# Designing a nanobody against plethodontid modulating factor

The target is plethodontid modulating factor, from Plethodontinae: MRSTALLIVLVALFSTGEALRCYELDGTIVECEPGNDDICMYFNDGAEEFRRCGMRGECEDIDAIMKTDSTTFQCCSDDLCNA

The starting nanobody, numbered sequentially along its chain: QVQLQESGGGLVQAGGSLRVSCAASGRTLSDFINAWFRQAPGKEREFLAAMLRSGLTFYGDSVRGRFTISRDYAKNSVDLQLDGLRPEDTAVYYCAAGERPDYYRSADGYDYWGQGTQVTVSS

This is the structural model for those sequences.
Amino acid sequence: MRSTALLIVLVALFSTGEALRCYELDGTIVECEPGNDDICMYFNDGAEEFRRCGMRGECEDIDAIMKTDSTTFQCCSDDLCNA
Amino acid sequence: QVQLQESGGGLVQAGGSLRVSCAASGRTLSDFINAWFRQAPGKEREFLAAMLRSGLTFYGDSVRGRFTISRDYAKNSVDLQLDGLRPEDTAVYYCAAGERPDYYRSADGYDYWGQGTQVTVSS
């Protein structure tokens, strides 16, 4: 009996939860780091534009401010949701 | 209510750096959306930077990459680091605080203002 096969099976069984991935502005896909991994964000108000990993408190902040009609804001928690 | 006081303005040569500070009394600044504006004679107030309650930051196009907004929680202040200064940065610099500004880049939405600190950049 080979210990290597058992170890591979155990690792596979524990890999079912994947870290959140988000797009960046340049189309790069990043795996979000702990402490910055609640949500994916996209923001564009004509003056600022960003697409990145983020925290729910940042989403709540943006929701609390008044935005112009040209503002696009998306805050989402599904993998690769900010395309 | 909150009272805001700017400090740190002065005369600096082009290419130099300066740090302006906005100290608050009465309430904690991090409970507000904080912003810096500037106004040169005969011009409208220009948006420079904002920091939302979560710490999320926004910058005006003319200063992005050169200016940095930050909070000092111990001093209850919001600071603006001014790097790569140019003569066109000459203005009175104002800090502002709002609970719910209409739009973070619009001066009209901020409830509390400091008296301003003069920054003069010589060539």

All structures here are predictions, and every change in binding is computed from them rather than measured.

## F58->G and Y59->F

Versus the starting design, the variant with F58->G and Y59->F in CDR2 is predicted to be a far weaker binder. Binder F58 originally rests against target F43, E48 and F50, while Y59 hydrogen-bonds to target E48 through its backbone. The candidate yields no reliable pose. Glycine removes a ring from an aromatic patch, the likelier cause, although the substitutions are not separated here.

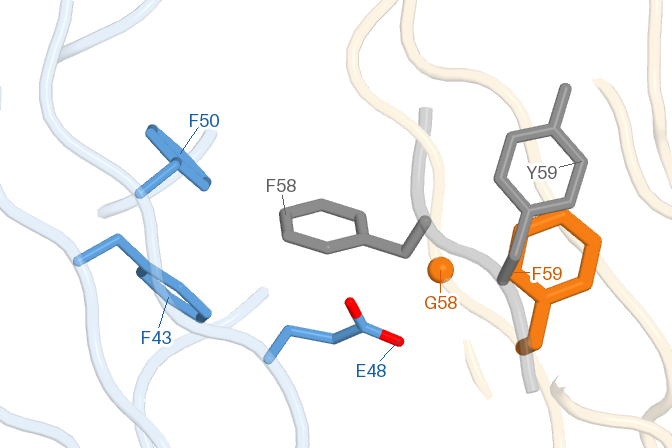
F58->G and Y59->F beside target F43, E48 and F50, with old side chains in gray, new ones in orange and target residues in blue. Each close-up shows one of several predicted models, with close polar atoms joined by dashes; only those that persist from model to model count as bonds in the text.

## Y104->F

With Y104->F in CDR3, the binder appears in the model to bind more tightly. The tyrosine touches and hydrogen-bonds to target D45, whereas phenylalanine lies against target I65. Binder I33 loses I65 and Y103 stops packing against D45, while framework R64 gains packing with target E48. Without its hydroxyl, the ring seems better suited to a hydrophobic partner. This candidate becomes the working design.

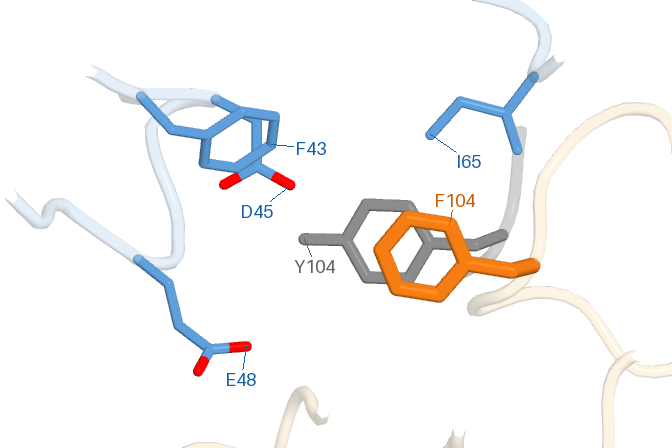
Y104->F with target F43, D45, E48 and I65.

## R100->Y and D102->S

Carrying R100->Y and D102->S in CDR3, the binder forms a predicted interaction that roughly matches that of the working design. Binder R100 hydrogen-bonds to the backbone of target A64, but tyrosine finds no lasting partner. D102 grazes target M66, and serine only brushes target I65 and K67. The arginine's bond therefore looks dispensable, unless serine offsets its loss. Neither substitution is kept.

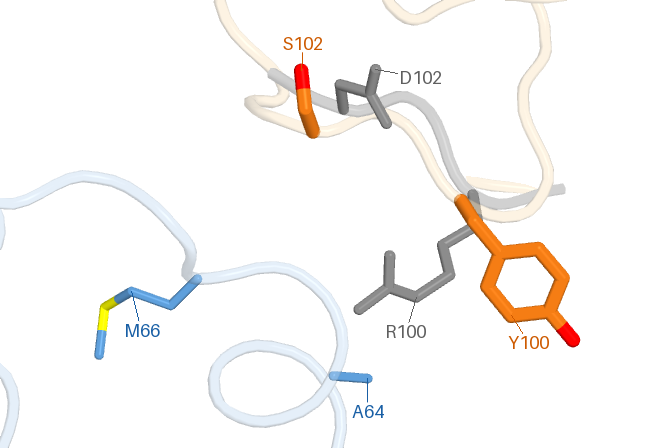
R100->Y and D102->S near target A64 and M66.

## L56->I and Y59->R

The variant with L56->I and Y59->R in CDR2 is expected to lose much of its affinity. Binder L56 nestles against target F50, E58 and I62, and Y59 supplies its backbone bond to target E48. The candidate cannot be placed confidently, so contacts offer no explanation. Arginine is the larger chemical departure, but the pair cannot establish blame, and both are dropped.

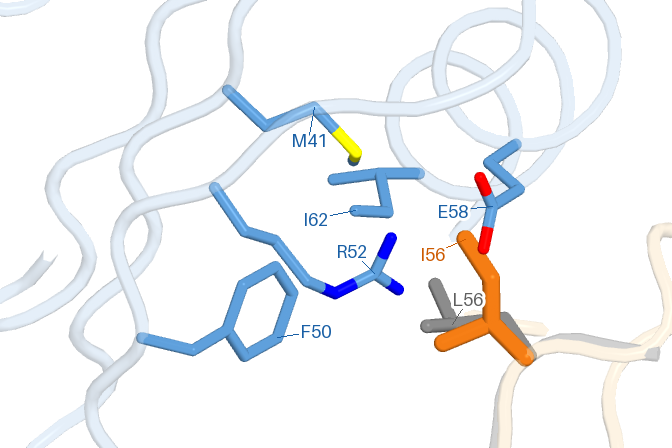
L56->I, with the variant laid onto the earlier pose, beside target M41, F50, R52, E58 and I62.

## R53->K and L56->V

For R53->K with L56->V, both in CDR2, the computed result is approximate parity with the working design. Lysine keeps the backbone hydrogen bond from binder position 53 to target D61, which needs no particular side chain. The shorter valine retains target E58 and I62 but no longer reaches F50, while binder P101 gains contact with target A64. These small changes may balance, and the working design stands.

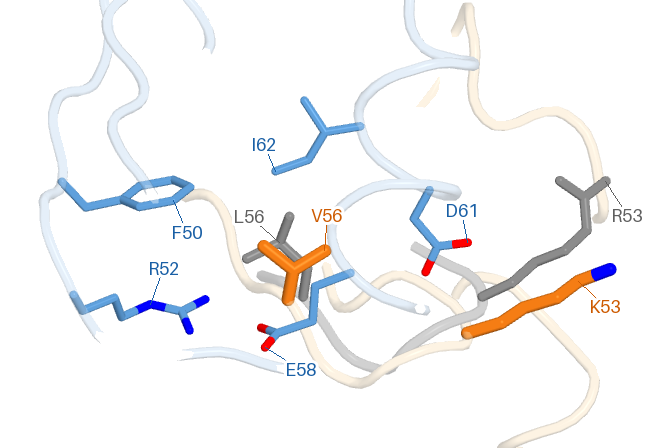
R53->K and L56->V with target F50, R52, E58, D61 and I62.

## S54->K and D102->M

For the variant with S54->K in CDR2 and D102->M in CDR3, predicted affinity rises. Serine touches target E58 and hydrogen-bonds to D61 through both side chain and backbone. Lysine keeps the backbone bond, lies along target G57 and D61, and forms a salt bridge with E60. Binder G55 and L56 add backbone bonds to D61, although F58 loses target F50.

Methionine packs against target K67, where aspartate only skimmed M66. Adding a positive charge and removing a negative one plausibly suits this acidic surface. Both substitutions enter the working design.

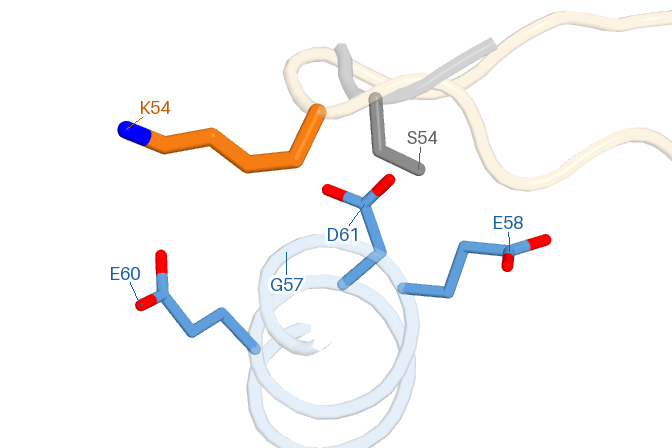
S54->K beside target G57, E58, E60 and D61.

## G55->L and R105->Y

Versus the working design, the variant with G55->L in CDR2 and R105->Y in CDR3 is predicted to be much the weaker binder. Binder G55 offers a backbone bond to target D61, and R105 forms salt bridges with target D45 and E48. No dependable pose emerges. Leucine could strain a turn that favors glycine, and tyrosine cannot replace the charge, so either might be responsible.

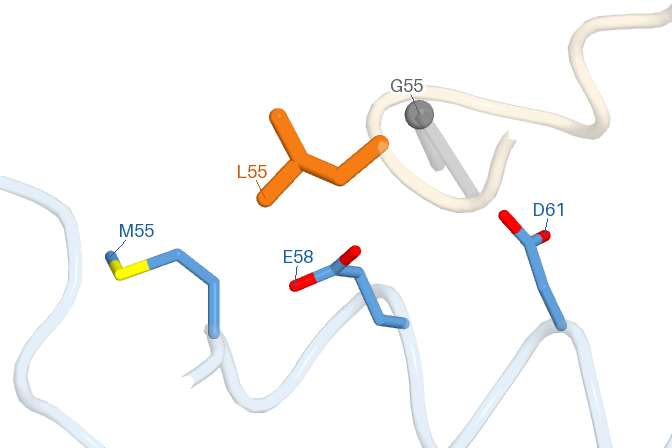
G55->L, with the variant superposed on the earlier pose, near target M55, E58 and D61.

## F104->I

With F104->I in CDR3, the modelled binder appears to hold the target less tightly. Isoleucine still meets target I65, and binder L52 and Y103 even gain contacts with target I65 and M66, respectively. The contacts do not explain the loss, though a flat ring may cover I65 better than a branched chain. Phenylalanine stays.

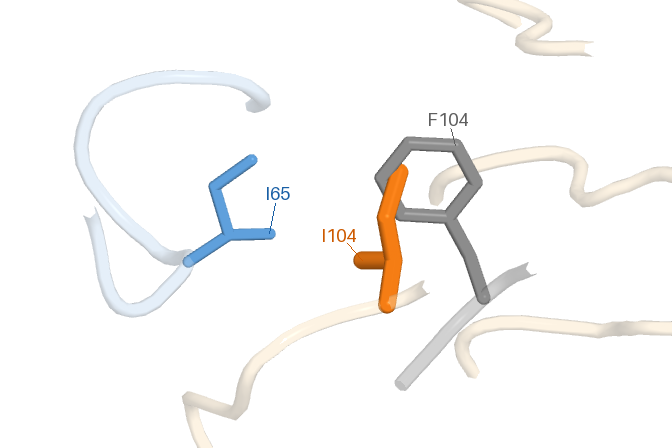
F104->I beside target I65.

## Y59->F

Carrying Y59->F alone in CDR2, the binder is predicted to interact about as strongly as the working design, which is retained. The backbone bond to target E48 survives, so the hydroxyl seems unnecessary. This points to F58->G as the cause of the earlier paired loss, though the surrounding sequence has since changed.

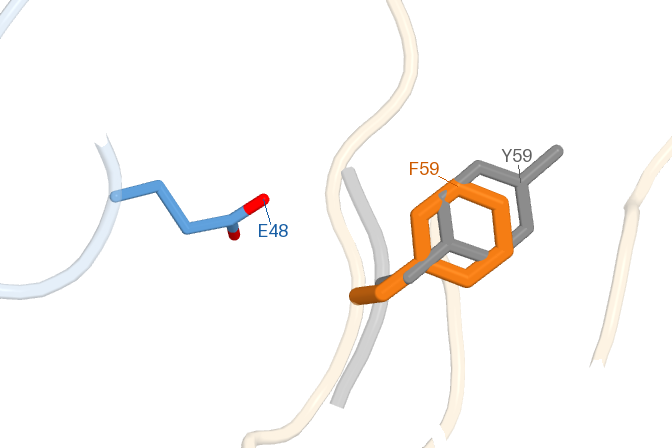
Y59->F beside target E48.

## L56->I and P101->A

The variant with L56->I in CDR2 and P101->A in CDR3 is expected to gain affinity. Isoleucine preserves leucine's packing against target F50, E58, D61 and I62 and its backbone bond to D61. Alanine, like proline, touches target A64. The new contacts lie next door: binder M102 forms a backbone-to-backbone hydrogen bond with target M66, and Y103 packs against the same residue.

Removing proline may let CDR3 settle alongside the target, although neither substitution is tested alone. Both are carried forward. Since isoleucine is tolerated here, Y59->R becomes the likelier source of the loss when those two were paired.

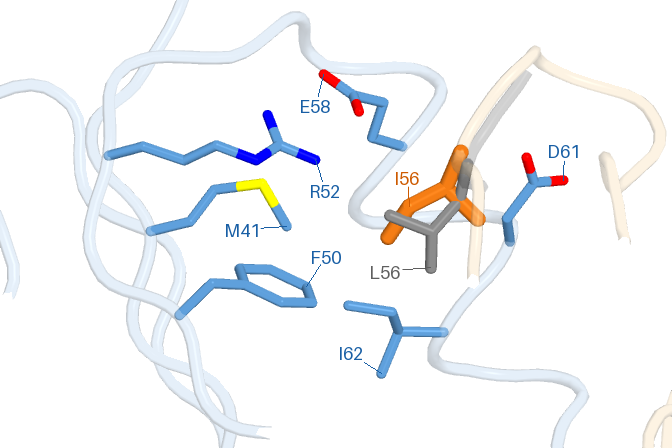
L56->I among target M41, F50, R52, E58, D61 and I62.

## L52->F and R105->A

For L52->F in CDR2 with R105->A in CDR3, the computed result is a loss relative to the working design. The binder adopts a different pose, in which position 52 leaves target D61 for F43, E48 and F50. Alanine gives up the salt bridges to target D45 and E48 and only grazes E58. Added bulk, lost charge or both could drive the rearrangement, and neither substitution is kept.

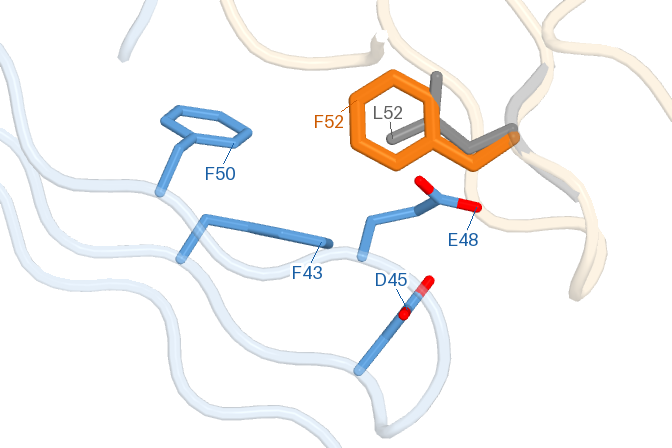
L52->F, with the old binder laid onto the new pose, beside target F43, D45, E48 and F50.

## K54->S

For the K54->S reversion in CDR2, predicted affinity falls. Serine hydrogen-bonds to target D61 and touches G57 and E58, but cannot form lysine's salt bridge with E60. Binder G55 and I56 also lose their backbone bonds to D61, and R105 loses its bridge to target E48. This isolates a benefit of lysine, which seems to help seat the whole loop and is retained.

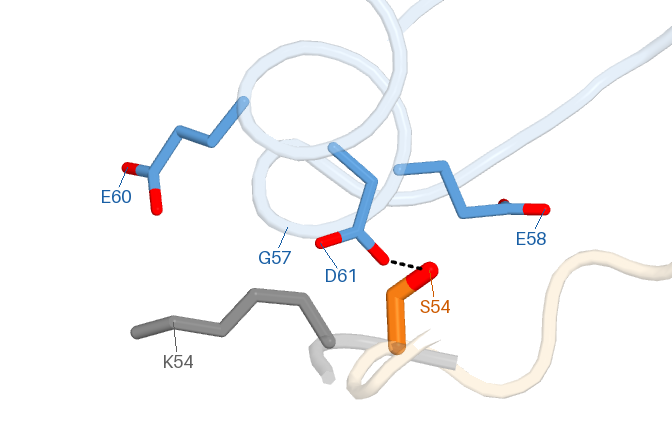
K54->S with target G57, E58, E60 and D61.

## L52->S and M102->R

Versus the working design, the variant with L52->S in CDR2 and M102->R in CDR3 is computed to be a far weaker binder. Binder L52 lies against target D61, while M102 both packs against target M66 and bonds to its backbone. The candidate has no trustworthy pose. Each substitution replaces a hydrophobic side chain with a polar one, which may undermine packing at either site.

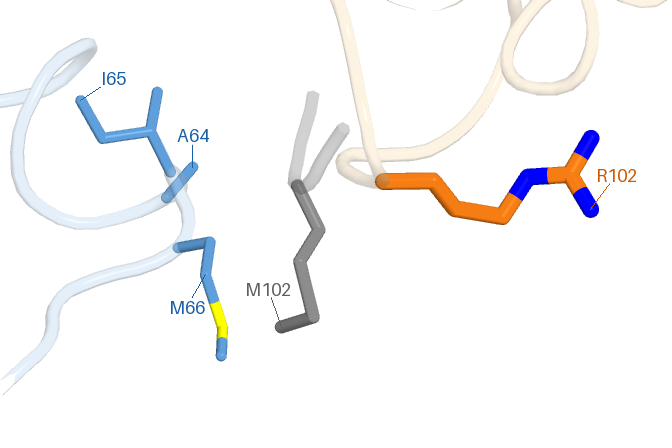
M102->R, with the variant placed on the earlier pose, near target A64, I65 and M66.

## K54->M and R105->Y

With K54->M in CDR2 and R105->Y in CDR3, the binder appears in the model to bind far less tightly, and its placement is uncertain. Methionine approximates lysine's length but cannot form the salt bridge to target E60, and tyrosine forfeits those to target D45 and E48. Losing positive charge opposite both acidic patches is a plausible cause, though the individual costs are unknown.

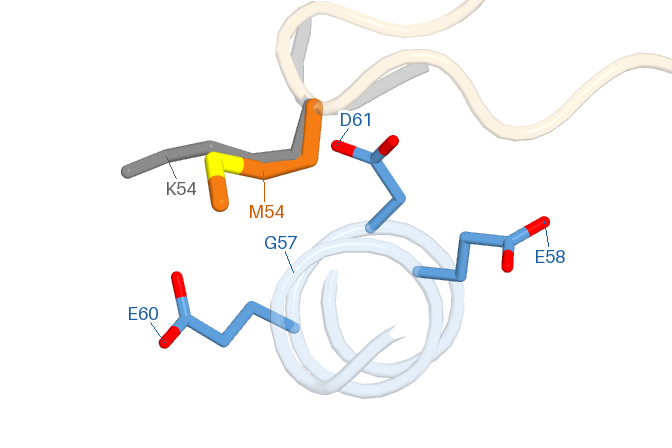
K54->M, with the variant overlaid on the earlier pose, beside target G57, E58, E60 and D61.

## Y59->S

Carrying Y59->S in CDR2, the binder forms a predicted interaction about equal to that of the working design. Serine maintains the backbone bond to target E48, as tyrosine and phenylalanine do, suggesting that the ring itself contributes little. With no gain, the substitution is not adopted.

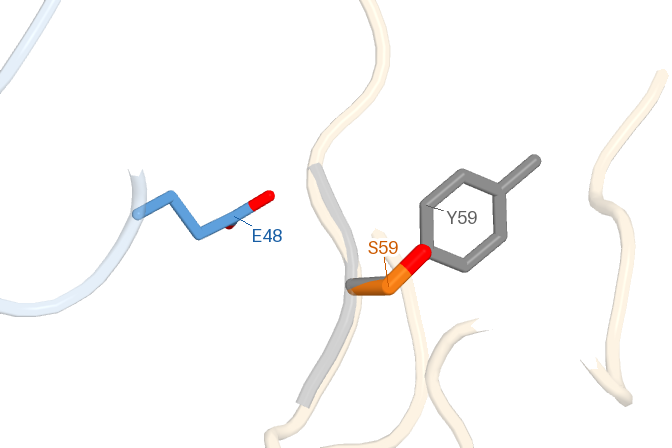
Y59->S next to target E48.

## A101->Y

The A101->Y variant, altered in CDR3, is expected to lose affinity. Alanine fits against target A64, whereas tyrosine makes no stable contact and the pose shifts. Binder K54 loses its bridge to target E60, M102 its backbone bond with target M66, and Y103 its packing there. The site probably has room only for a compact side chain, and alanine remains.

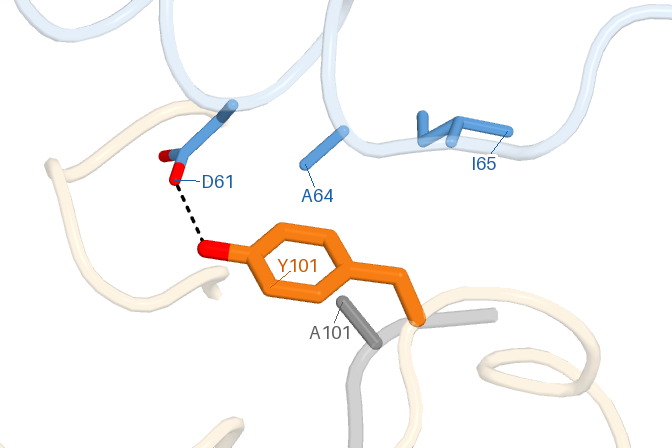
A101->Y near target D61, A64 and I65.

## K54->N

For K54->N in CDR2, the computed result is a large loss relative to the working design. No convincing pose is found. Short and neutral, asparagine cannot reproduce lysine's salt bridge with target E60. Serine lacks that bridge too, however, and the contacts do not explain why asparagine fares so much worse.

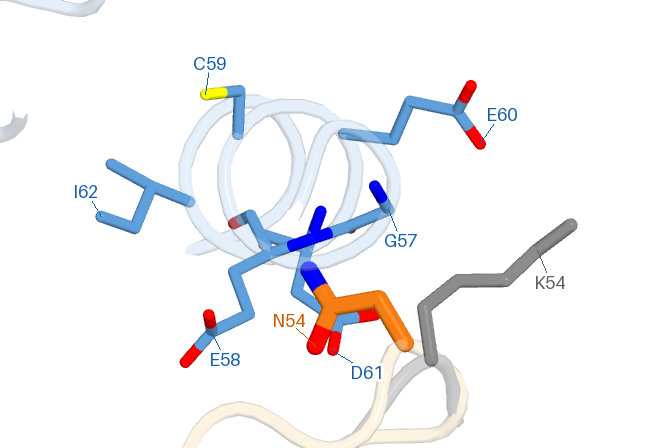
K54->N, with the variant laid onto the earlier pose, beside target G57, E58, C59, E60, D61 and I62.

## L52->Y

For the L52->Y variant, altered in CDR2, predicted affinity falls sharply. Leucine sits against target D61, but with tyrosine the complex has no reliable arrangement. A large ring may crowd the target helix, which would also fit the changed pose of the candidate containing L52->F. Leucine is kept.

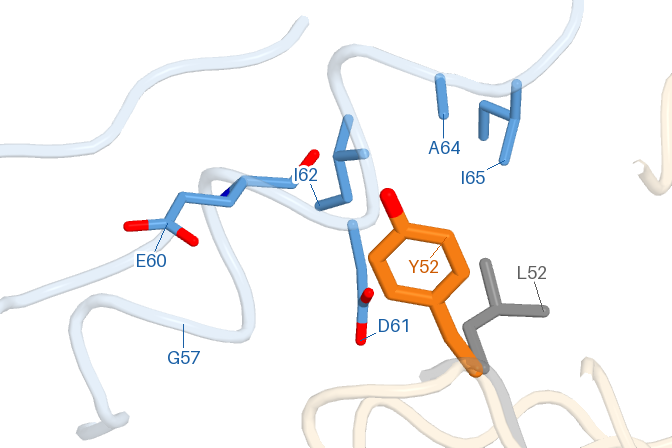
L52->Y, with the variant superposed on the earlier pose, near target G57, E60, D61, I62, A64 and I65.

## F58->Q and F104->W

Versus the working design, the variant with F58->Q in CDR2 and F104->W in CDR3 is predicted to bind far more weakly. Binder F58 covers target F43, E48 and F50, and F104 covers target I65; the candidate gives no credible pose. Glutamine removes the aromatic packing, as glycine did, while tryptophan may be too large. Their effects cannot be separated, and both are discarded.

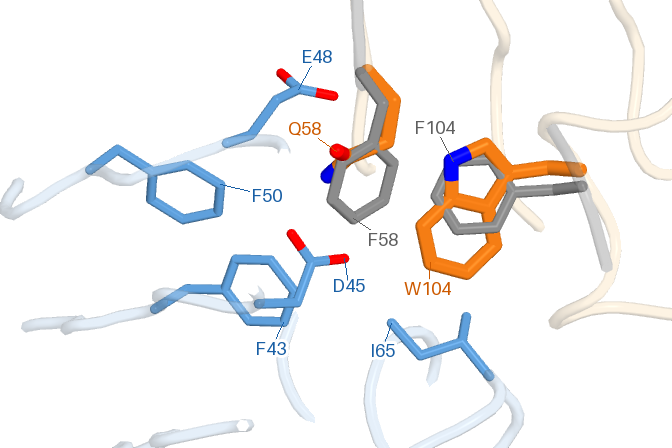
F58->Q and F104->W, with the variant placed on the earlier pose, beside target F43, D45, E48, F50 and I65.

## The final design and the target's preferences

The best design carries S54->K, L56->I, P101->A, D102->M and Y104->F. It has a confidently modelled interface and is predicted to bind far more strongly than the starting nanobody.

Its sequence is: QVQLQESGGGLVQAGGSLRVSCAASGRTLSDFINAWFRQAPGKEREFLAAMLRKGITFYGDSVRGRFTISRDYAKNSVDLQLDGLRPEDTAVYYCAAGERAMYFRSADGYDYWGQGTQVTVSS

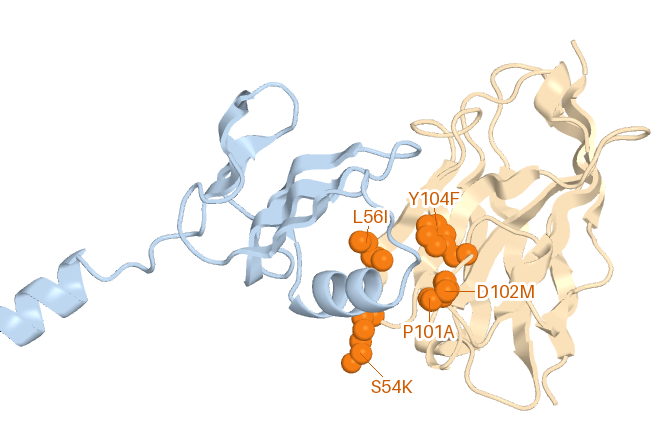
The whole final complex, with the target in pale blue, the binder in pale orange and side chains that differ from the start as orange spheres.

The predictions favor a binder that places positive charges opposite the target's acidic residues and fitted hydrophobic side chains between them. In CDR2, the backbone of binder residues 53 to 56 hydrogen-bonds to target D61, while K54 reaches E60. Binder R105 pairs with target D45 and E48, and framework R64 also engages E48. Lysine at binder position 54 is supported directly, whereas the case for R105 and G55 rests on paired substitutions.

For packing, the models favor binder leucine at 52, an aliphatic residue such as isoleucine at 56, and phenylalanine at 58 against target F43 and F50. In CDR3, they favor a small residue at 101 against target A64, methionine at 102 and tyrosine at 103 along M66, and phenylalanine at 104 against I65. Binder positions 53 and 59 act through their backbones and allow some variation, though arginine at 59 is suspect.

The predictions argue against bulky rings at binder positions 52 and 101, neutral replacements for K54, and isoleucine or the original tyrosine at 104. Less directly, they warn against removing the ring at 58 or the charge at 105.